# Mutating a nanobody against rice Expansin-A25

The target was Expansin-A25 from Oryza sativa subsp. japonica.

Target sequence: WNKGTATFYGGADASGTMGGACGYGNLYTAGYGTNTAALSSVLFNDGWSCGQCYLIMCDAAATPQWCRAGAAVTITATNLCPPNWALPSNSGGWCNPPRPHFDMAEPAWLQIGIYKAGIIPVLYQQVKCWRQGGIRFTMGGFNFFELVLVSNVAGSGSVRSVSVKGGSTGWITLNRNWGANWQCNSGLVGQALSFAVTSTGGQTLYIYNVVPSWWSFGMTFTSNQQFSY

Starting nanobody: QWQLVESGGGLVQAGGSLRLSCTASGFTIRYILMGWYRQTAGNEREWVAWISPGGNTAYADSVKGRFTISRDNAKNTVYLQMNSLKPEDTAVYYCAAAKDWRNLKPDNLYWGQGTPVTVSS

Backbone model:
């Protein structure tokens, strides 16, 4: 267990959490729901932490009046909590390095803390991710500038590499953008697409023809394959 | 609340160079797909270049090898370096920010006011 702190954002229905730095957009479509958090820079690792899971509990030994006794929540990393150097790190600048901090979706934070506290000390650890269903692929961009969001990733929760194969192509290694988005500079429109996905846990899956040839930008496709827990 | 302000346009001889800048306010460009478009009178805006948050680029065929898009997240600014300019590059140049990377239709973009570029022969 590691020590950190947690605040909340995004409002009571978590609607303000949907535009996060990982690029997931609608967190229900991505497979994540409301148990999500924005991570401080030391935890976010320039977006490599996107999709990873953390078990978080309120540190009741430090602040028993603000903790829900025995409660813990598993969150998915979906956003960056950026430094704010205009504020001291112990007074408003909660996400300034080197502080490990979780700015949690409000419903997730309220499972472990009492609202009036605003900020709570927490204990956390990285854990394996449980996901319902298969890995999801969301298409964006335009022809010759395709963006692929890879989401609903179990096991390690994050992705080390992605390659794409169209009906008219060989395997093309994608360049990682910021967060969970991957870029192709070759024409893919009109082709059924297959993906090779390697998790940060070291597993590789070949997911053939998960995107049908009639796909359009903005669509999400769910595979029938998933990494081991 | 999102604002984009272009600068660096002007008059230049064919074969010359210009560097356009686009400074954003009201948001950080760090996680935003940013781009440049251009428009001549009586025509629709033509895409010129995109740059992703991760620095990956794409260019229209008409400008490949001559134009370079770049970003400076610390200055909240996107640049378009235009080399080997031709009279047909004459246009008003617009900075664009994507509201949603999934949908890059013009209606989903934030636009600057534009900066005119004239390339004389």
């Amino acid at each position: 267990w590691n020590k950190g702190t947690a605040t909340f954002y995004g409002g009571a229905d978590a609607s303000g959490t949907m535009g996060g730095a990982c690029g997931y957009g609608n967190l229900y479509t991505a497979g994540y729901g409301t148990n999500t958090a924005a991570l401080s820079s030391v935890l976010f690792n320039d977006g490599w932490s996107c999709g990873q899971c953390y078990l978080i509990m309120c540190d009741a030994a430090a602040t028993p009046q603000w903790c829900r006794a025995g409660a813990a929540v598993t969150i998915t990393a979906t956003n960056l909590c950026p430094p704010n150097w205009a504020l001291p790190s112990n007074s408003g600048g909660w996400c300034n390095p080197p502080r490990p901090h979780f700015d949690m979706a409000e419903p997730a934070w309220l499972q472990i803390g009492i609202y009036k506290a605003g900020i709570i000390p927490v204990l956390y650890q990285q854990v394996k991710c449980w996901r319902q269903g298969g890995i999801r692929f969301t298409m964006g961009g335009f022809n010759f500038f395709e963006l692929v969001l890879v989401s609903n990733v179990a096991g390690s929760g994050s992705v080390r590499s992605v390659s794409v194969k169209g009906g008219s192509t060989g395997w093309i290694t994608l360049n990682r953008n910021w967060g969970a988005n991957w870029q192709c500079n070759s024409g893919l429109v009109g082709q059924a697409l297959s993906f090779a996905v390697t998790s940060t846990g070291g597993q590789t899956l070949y997911i053939y023809n998960v995107v049908p040839s009639w796909w359009s930008f903005g669509m999400t496709f769910t595979s029938n394959q998933q990494f081991s827990y | 609340q999102w604002q984009l302000v272009e600068s660096g346009g002007g008059l230049v001889q064919a074969g010359g160079s210009l560097r356009l800048s686009c400074t954003a306010s009201g948001f950080t460009i760090r996680y935003i797909l940013m781009g440049w478009y251009r428009q001549t009178a009586g025509n629709e805006r033509e895409w010129v270049a995109w740059i992703s948050p991760g620095g990956n680029t794409a260019y229209a065929d008409s400008v490949k090898g001559r134009f370079t898009i770049s970003r400076d997240n610390a200055k909240n600014t996107v640049y378009l370096q235009m080399n080997s300019l031709k009279p047909e590059d004459t246009a008003v140049y617009y900075c664009a920010a994507a509201k949603d990377w999934r949908n890059l239709k013009p209606d989903n973009l934030y636009w600057g006011q534009g900066t005119p570029v004239t390339v004389s022969s």

All structures and binding effects described here were computed, not measured.

## Variant 1: W101->Y

In the nanobody's CDR3, W101 lay against target T138, G140, L147, L149 and N181, hydrogen-bonded to the G23 backbone, and paired its main chain with that of G141. With tyrosine there, the variant ranked far worse than the starting sequence, which remained the working design. The complex could not be modelled reliably, but a smaller ring with a hydroxyl may have fitted the tryptophan's site poorly.

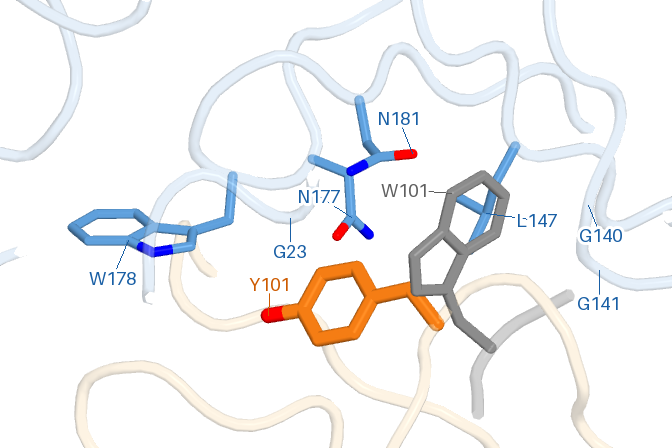
W101->Y near target G23, G140 and L147, with the old side chain gray, the new one orange and target residues blue. Throughout, dashed lines are the polar contacts of just the one model drawn; a bond that most other predictions lack is treated as absent in the text.

## Variant 2: W50->I/W101->F

W50 in CDR2 rested on target F142 and F145, while W101 occupied the site around target G140 and L147. Replacing both was predicted to weaken binding. No dependable pose emerged, so the cost could not be traced to either mutation.

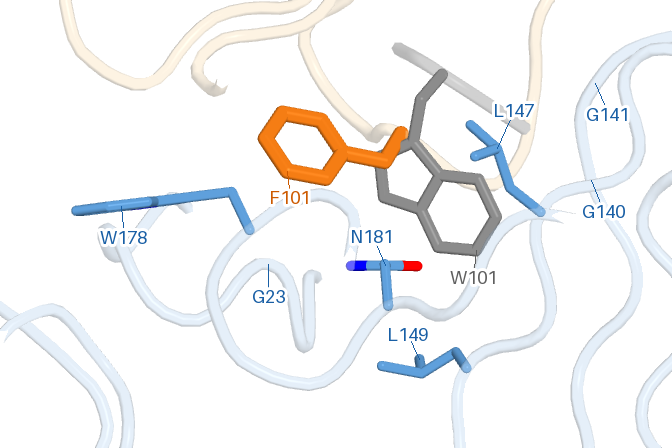
W101->F beside target G23, G140, L147 and L149.

## Variant 3: R102->I

R102 in CDR3 touched target T138 and hydrogen-bonded to the backbone of G23 and Y24. Isoleucine greatly reduced predicted binding. The nanobody's placement became uncertain, perhaps because this version of the loop relied on polar contacts that an aliphatic side chain cannot make.

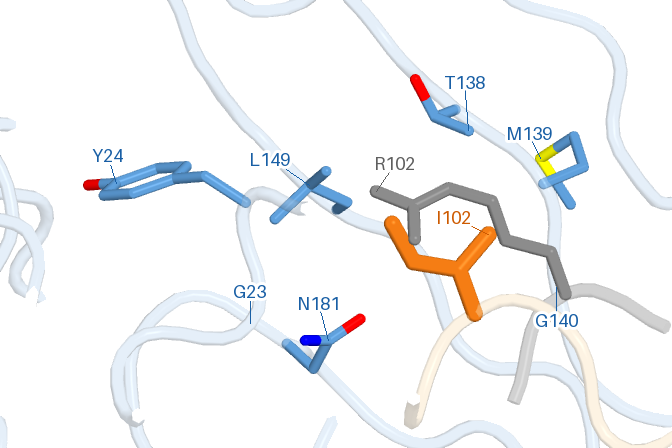
R102->I with target G23, Y24 and T138.

## Variant 4: D100->S/W101->F/R102->L

Of these consecutive CDR3 residues, D100 had no persistent target contact, whereas W101 and R102 both reached target G23 and T138. The variant ranked far worse. It gave no trustworthy structure, though removing the hydrogen-bond donors from both contacting side chains was a plausible cause.

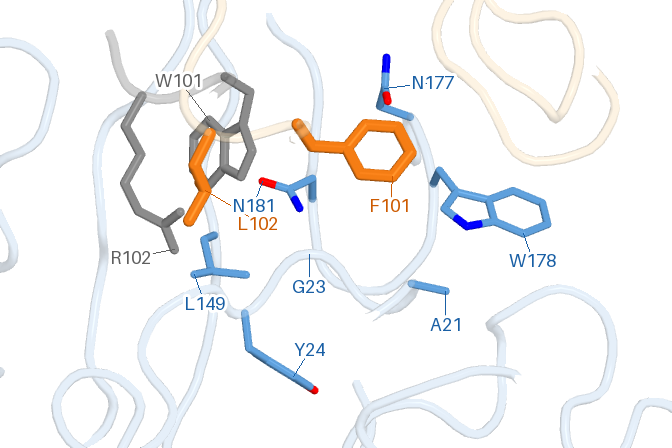
W101->F and R102->L near target G23, Y24 and N181.

## Variant 5: Y31->M/W50->M/G54->V

Y31 in CDR1 sat against target A21, L80 and W178. In CDR2, W50 covered target F142 and F145, and G54 only grazed N177 and W178. Predicted binding was essentially unchanged, and the mutations were not kept.

Both methionines retained their predecessors' partners, suggesting that a flexible hydrophobic chain could stand in for either ring. V54 made fuller contact with target N177 and W178, while binder N56 left target Q183, so gains and losses may have cancelled.

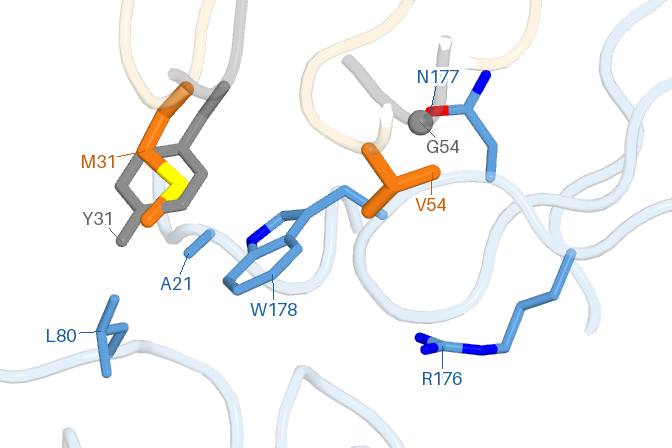
Y31->M and G54->V with target A21, L80, N177 and W178.

## Variant 6: P53->Y/N56->Y

In CDR2, P53 leaned on target W178 and N56 on target Q183. The double tyrosine variant was predicted to bind more weakly.

Y53 contacted target N177 and W178, with a main-chain hydrogen bond to N177, and Y56 moved to target N175 and R176. Despite further gains elsewhere, binder Y31 lost target A21 and binder R102 lost its bond to target Y24. The larger rings may have shifted the other loops unfavorably.

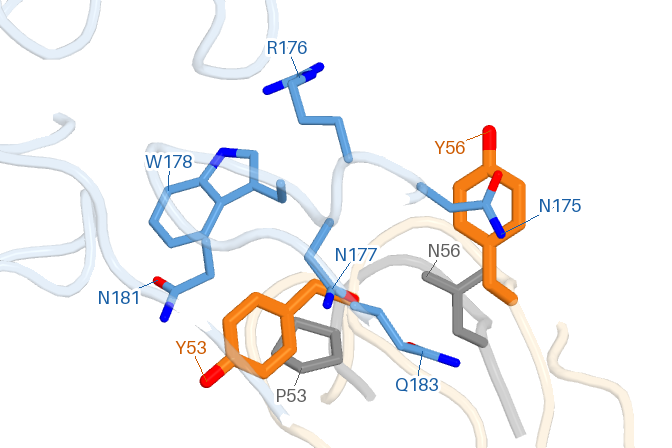
P53->Y and N56->Y among target N175, R176, W178 and Q183.

## Variant 7: I32->K/W101->F

I32 in CDR1 made no lasting target contact, while W101 reached from target G23 to T138 and L147. Together these mutations reduced predicted binding.

K32 also stayed off the target. F101 preserved much of the tryptophan's packing but lost target T138 and the hydrogen bond to G23, and CDR2 contacts rearranged around target N177. An incompletely filled site could explain the result, although an indirect effect of the lysine remained possible.

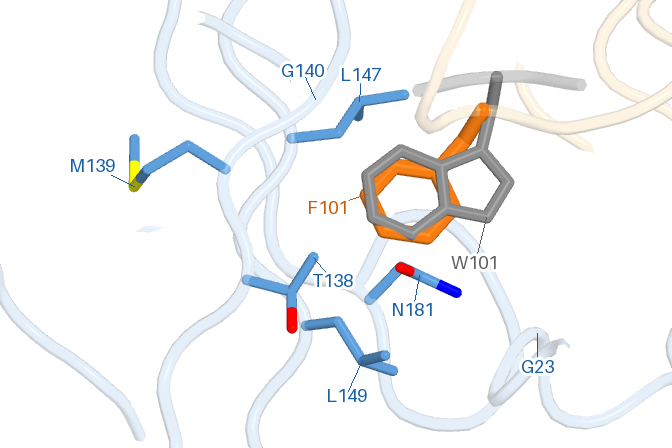
W101->F among target G23, T138, G140 and L147.

## Variant 8: S52->Y/W101->H

S52 in CDR2 hydrogen-bonded to target N177, and W101 covered target L147 and L149. This pair ranked far worse, and the model could not settle on a binding geometry. Tyrosine may have crowded the serine's position, or histidine may have been too small and polar for the leucines.

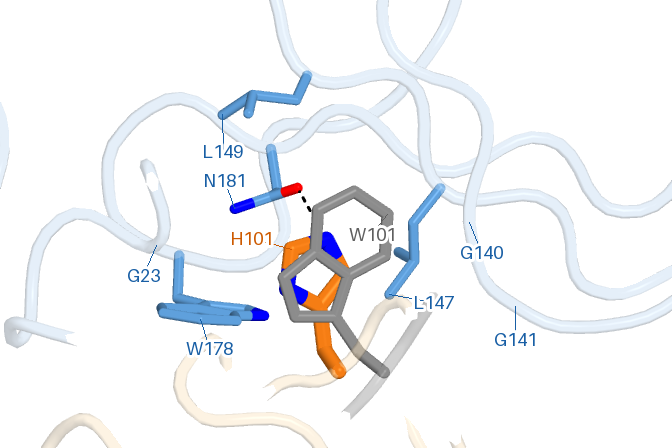
W101->H near target G23, L147 and L149.

## Variant 9: R30->S/S52->A/W101->F

R30 in CDR1 only brushed target D46 and W178, while S52 and W101 hydrogen-bonded to target N177 and G23, respectively. The combination was predicted to weaken binding. Without a reliable complex, contacts could not explain the loss or separate the mutations.

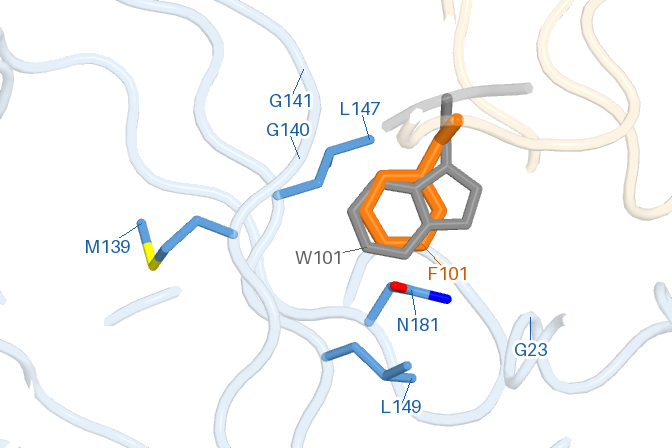
W101->F with target G140, G141, L147 and N181.

## Variant 10: R30->H/W50->F

R30 lay at the fringe of the site near target D46 and W178, and W50 spanned target F142 and F145. The variant ranked about the same, leaving the working design as it was.

H30 had no consistent partner, and F50 kept only target F142. Binder A58 lost target F145 and binder R102 lost Y24, but new main-chain bonds to target N177 and G218 may have compensated. Neither original side chain appeared essential.

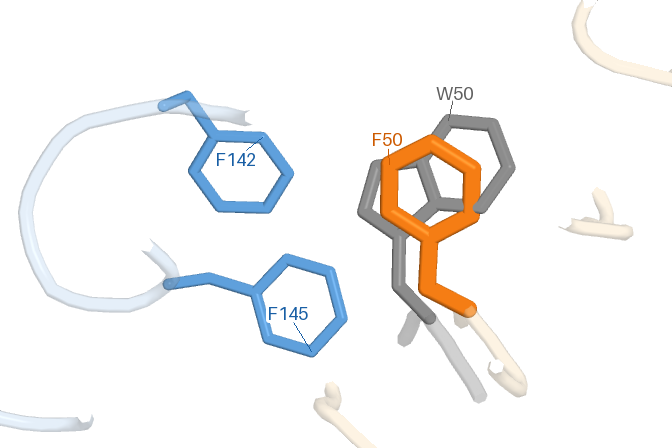
W50->F beside target F142 and F145.

## Variant 11: L33->N/W101->F

L33 in CDR1 touched target F145, and W101 held its site around target G140 and L147. This variant was predicted to bind more tightly and became the working design.

N33 hydrogen-bonded to target N177. F101 now lay against target W178 and N181, and binder R102 took over the main-chain pairing with target G141. Since every earlier combination containing F101 had ranked worse, the new amide contact may have supported a different CDR3 arrangement that suited phenylalanine. Neither mutation was tested alone, however.

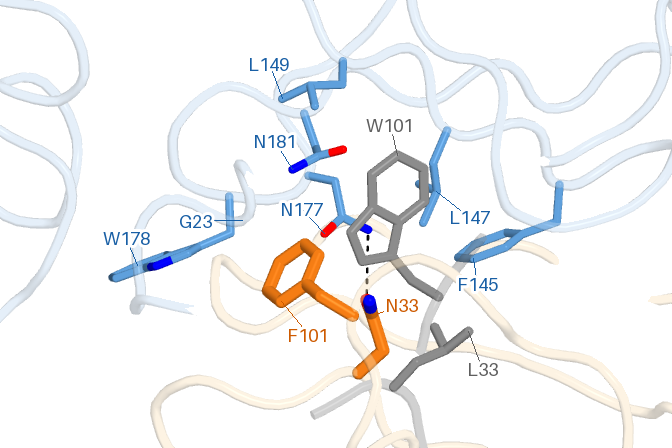
L33->N and W101->F with target F145, N177, W178 and N181.

## Variant 12: P53->L/T57->Y/F101->T

In the new working design, P53 and F101 both met target W178, F101 also touched N181, and the main chain of T57 in CDR2 bonded to target Q183 and N185. Predicted binding was sharply reduced. No convincing pose was found, but disturbing both the proline and the aromatic ring beside target W178 may have removed important packing.

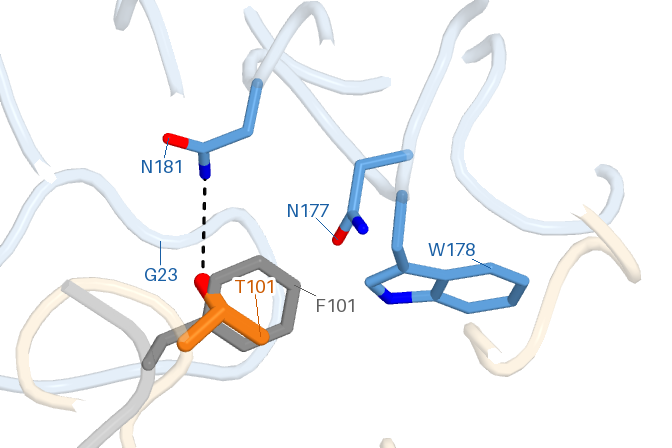
F101->T near target N177, W178 and N181.

## Variant 13: W50->I/R102->I/K105->E

W50 still covered target F142 and F145. R102 touched target T138 and L149, hydrogen-bonded to N181 and the backbone of T138, M139 and L147, and paired with G141. K105 in CDR3 had no stable target contact. The variant ranked far better, and all three mutations entered the working design.

I50 retained target F145, I102 kept T138 and the main-chain bond to G141, and E105 remained off the interface. Binder F101 gained target G23 and L147, perhaps because the shorter neighbor let its ring settle further in. R102->I alone had been very costly in the starting sequence, so its effect apparently depended on the surrounding residues. Its share of this gain was not isolated.

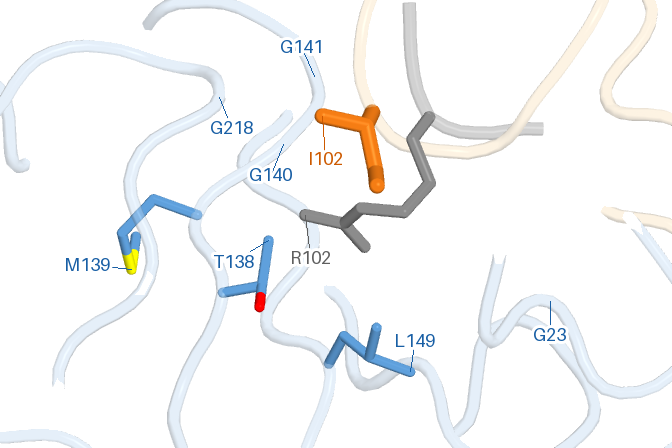
R102->I beside target T138, M139 and G141.

## Variant 14: N33->L/F101->W

These mutations restored two starting residues. N33 touched target F145 and bonded to N177, while F101 nestled among target G23, L147, N177, W178 and N181. The reversion was predicted to weaken binding greatly and was not kept.

No pose could be assigned with confidence. As in variant 3, I102 fared badly alongside L33 and W101, suggesting that it needed the arrangement associated with N33 and F101.

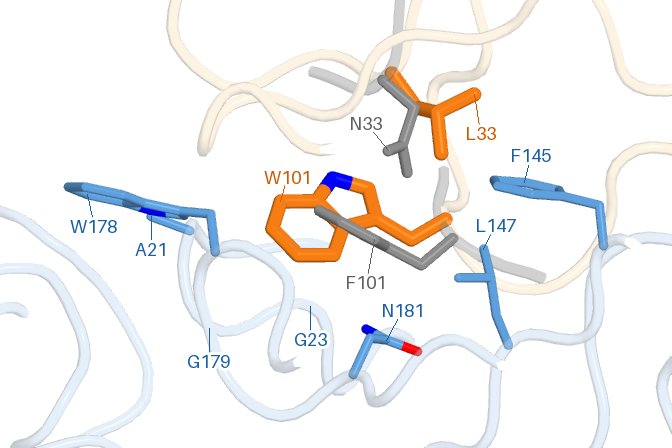
N33->L and F101->W with target G23, F145, L147 and W178.

## Variant 15: S52->A

S52 lay against target N177 and hydrogen-bonded to its backbone. Alanine slightly improved predicted binding and was carried forward. A52 kept the contact without the hydrogen bond, and binder N56 gained target N175. The hydroxyl may have contributed too little to repay the cost of shedding its water.

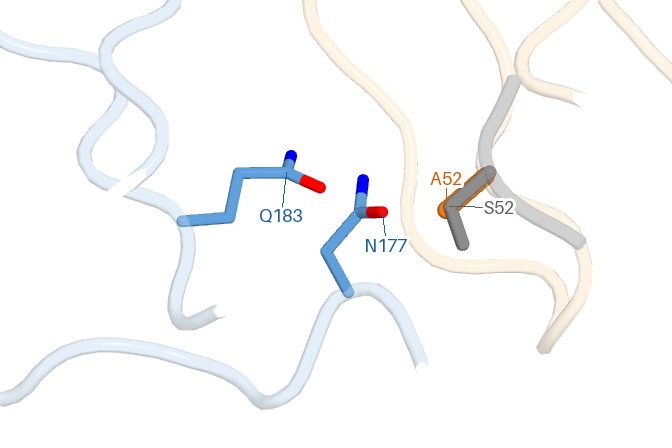
S52->A near target N177 and Q183.

## The final design

Variant 15 was the best overall, carrying L33->N/W50->I/S52->A/W101->F/R102->I/K105->E. It ranked far better than the start, with a confidently modelled interface.

Final sequence: QWQLVESGGGLVQAGGSLRLSCTASGFTIRYINMGWYRQTAGNEREWVAIIAPGGNTAYADSVKGRFTISRDNAKNTVYLQMNSLKPEDTAVYYCAAAKDFINLEPDNLYWGQGTPVTVSS

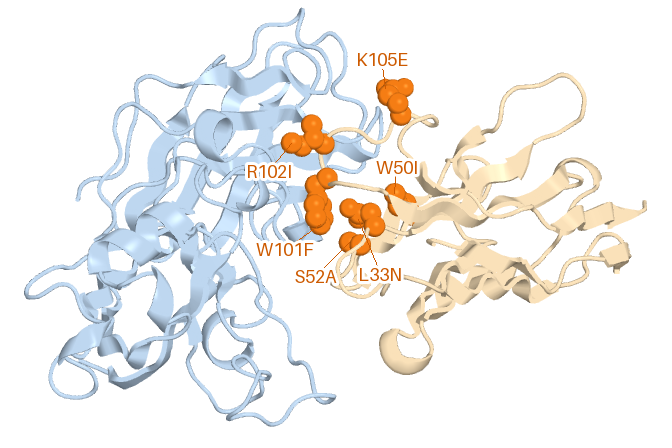
The final complex, with the target pale blue, the binder pale orange and side chains that differ from the start as orange spheres.

## What the target wants from a binder

The predictions favored asparagine at binder position 33, bonding to target N177, together with phenylalanine at 101 against target L147, W178 and N181. With that pair in place, isoleucine suited position 102, touching target T138 while its main chain bonded to G141.

Around this core, the favored design covered target F142 and F145 with hydrophobic binder residues W47, I50, A58 and L104, and met target W178 with Y31 and P53. Position 50 did not need a ring. Position 52 slightly preferred alanine to serine, and the main chain of binder T57 held target Q183 and N185.

The predictions argued against I102 alongside L33 and W101, and against tyrosine at 101 in the starting sequence. Histidine or threonine at 101 and bulky residues at 52, 53, 56 or 57 also looked unfavorable, though they were tried only in combinations. Above all, the results favored treating binder positions 33, 101 and 102 as a unit.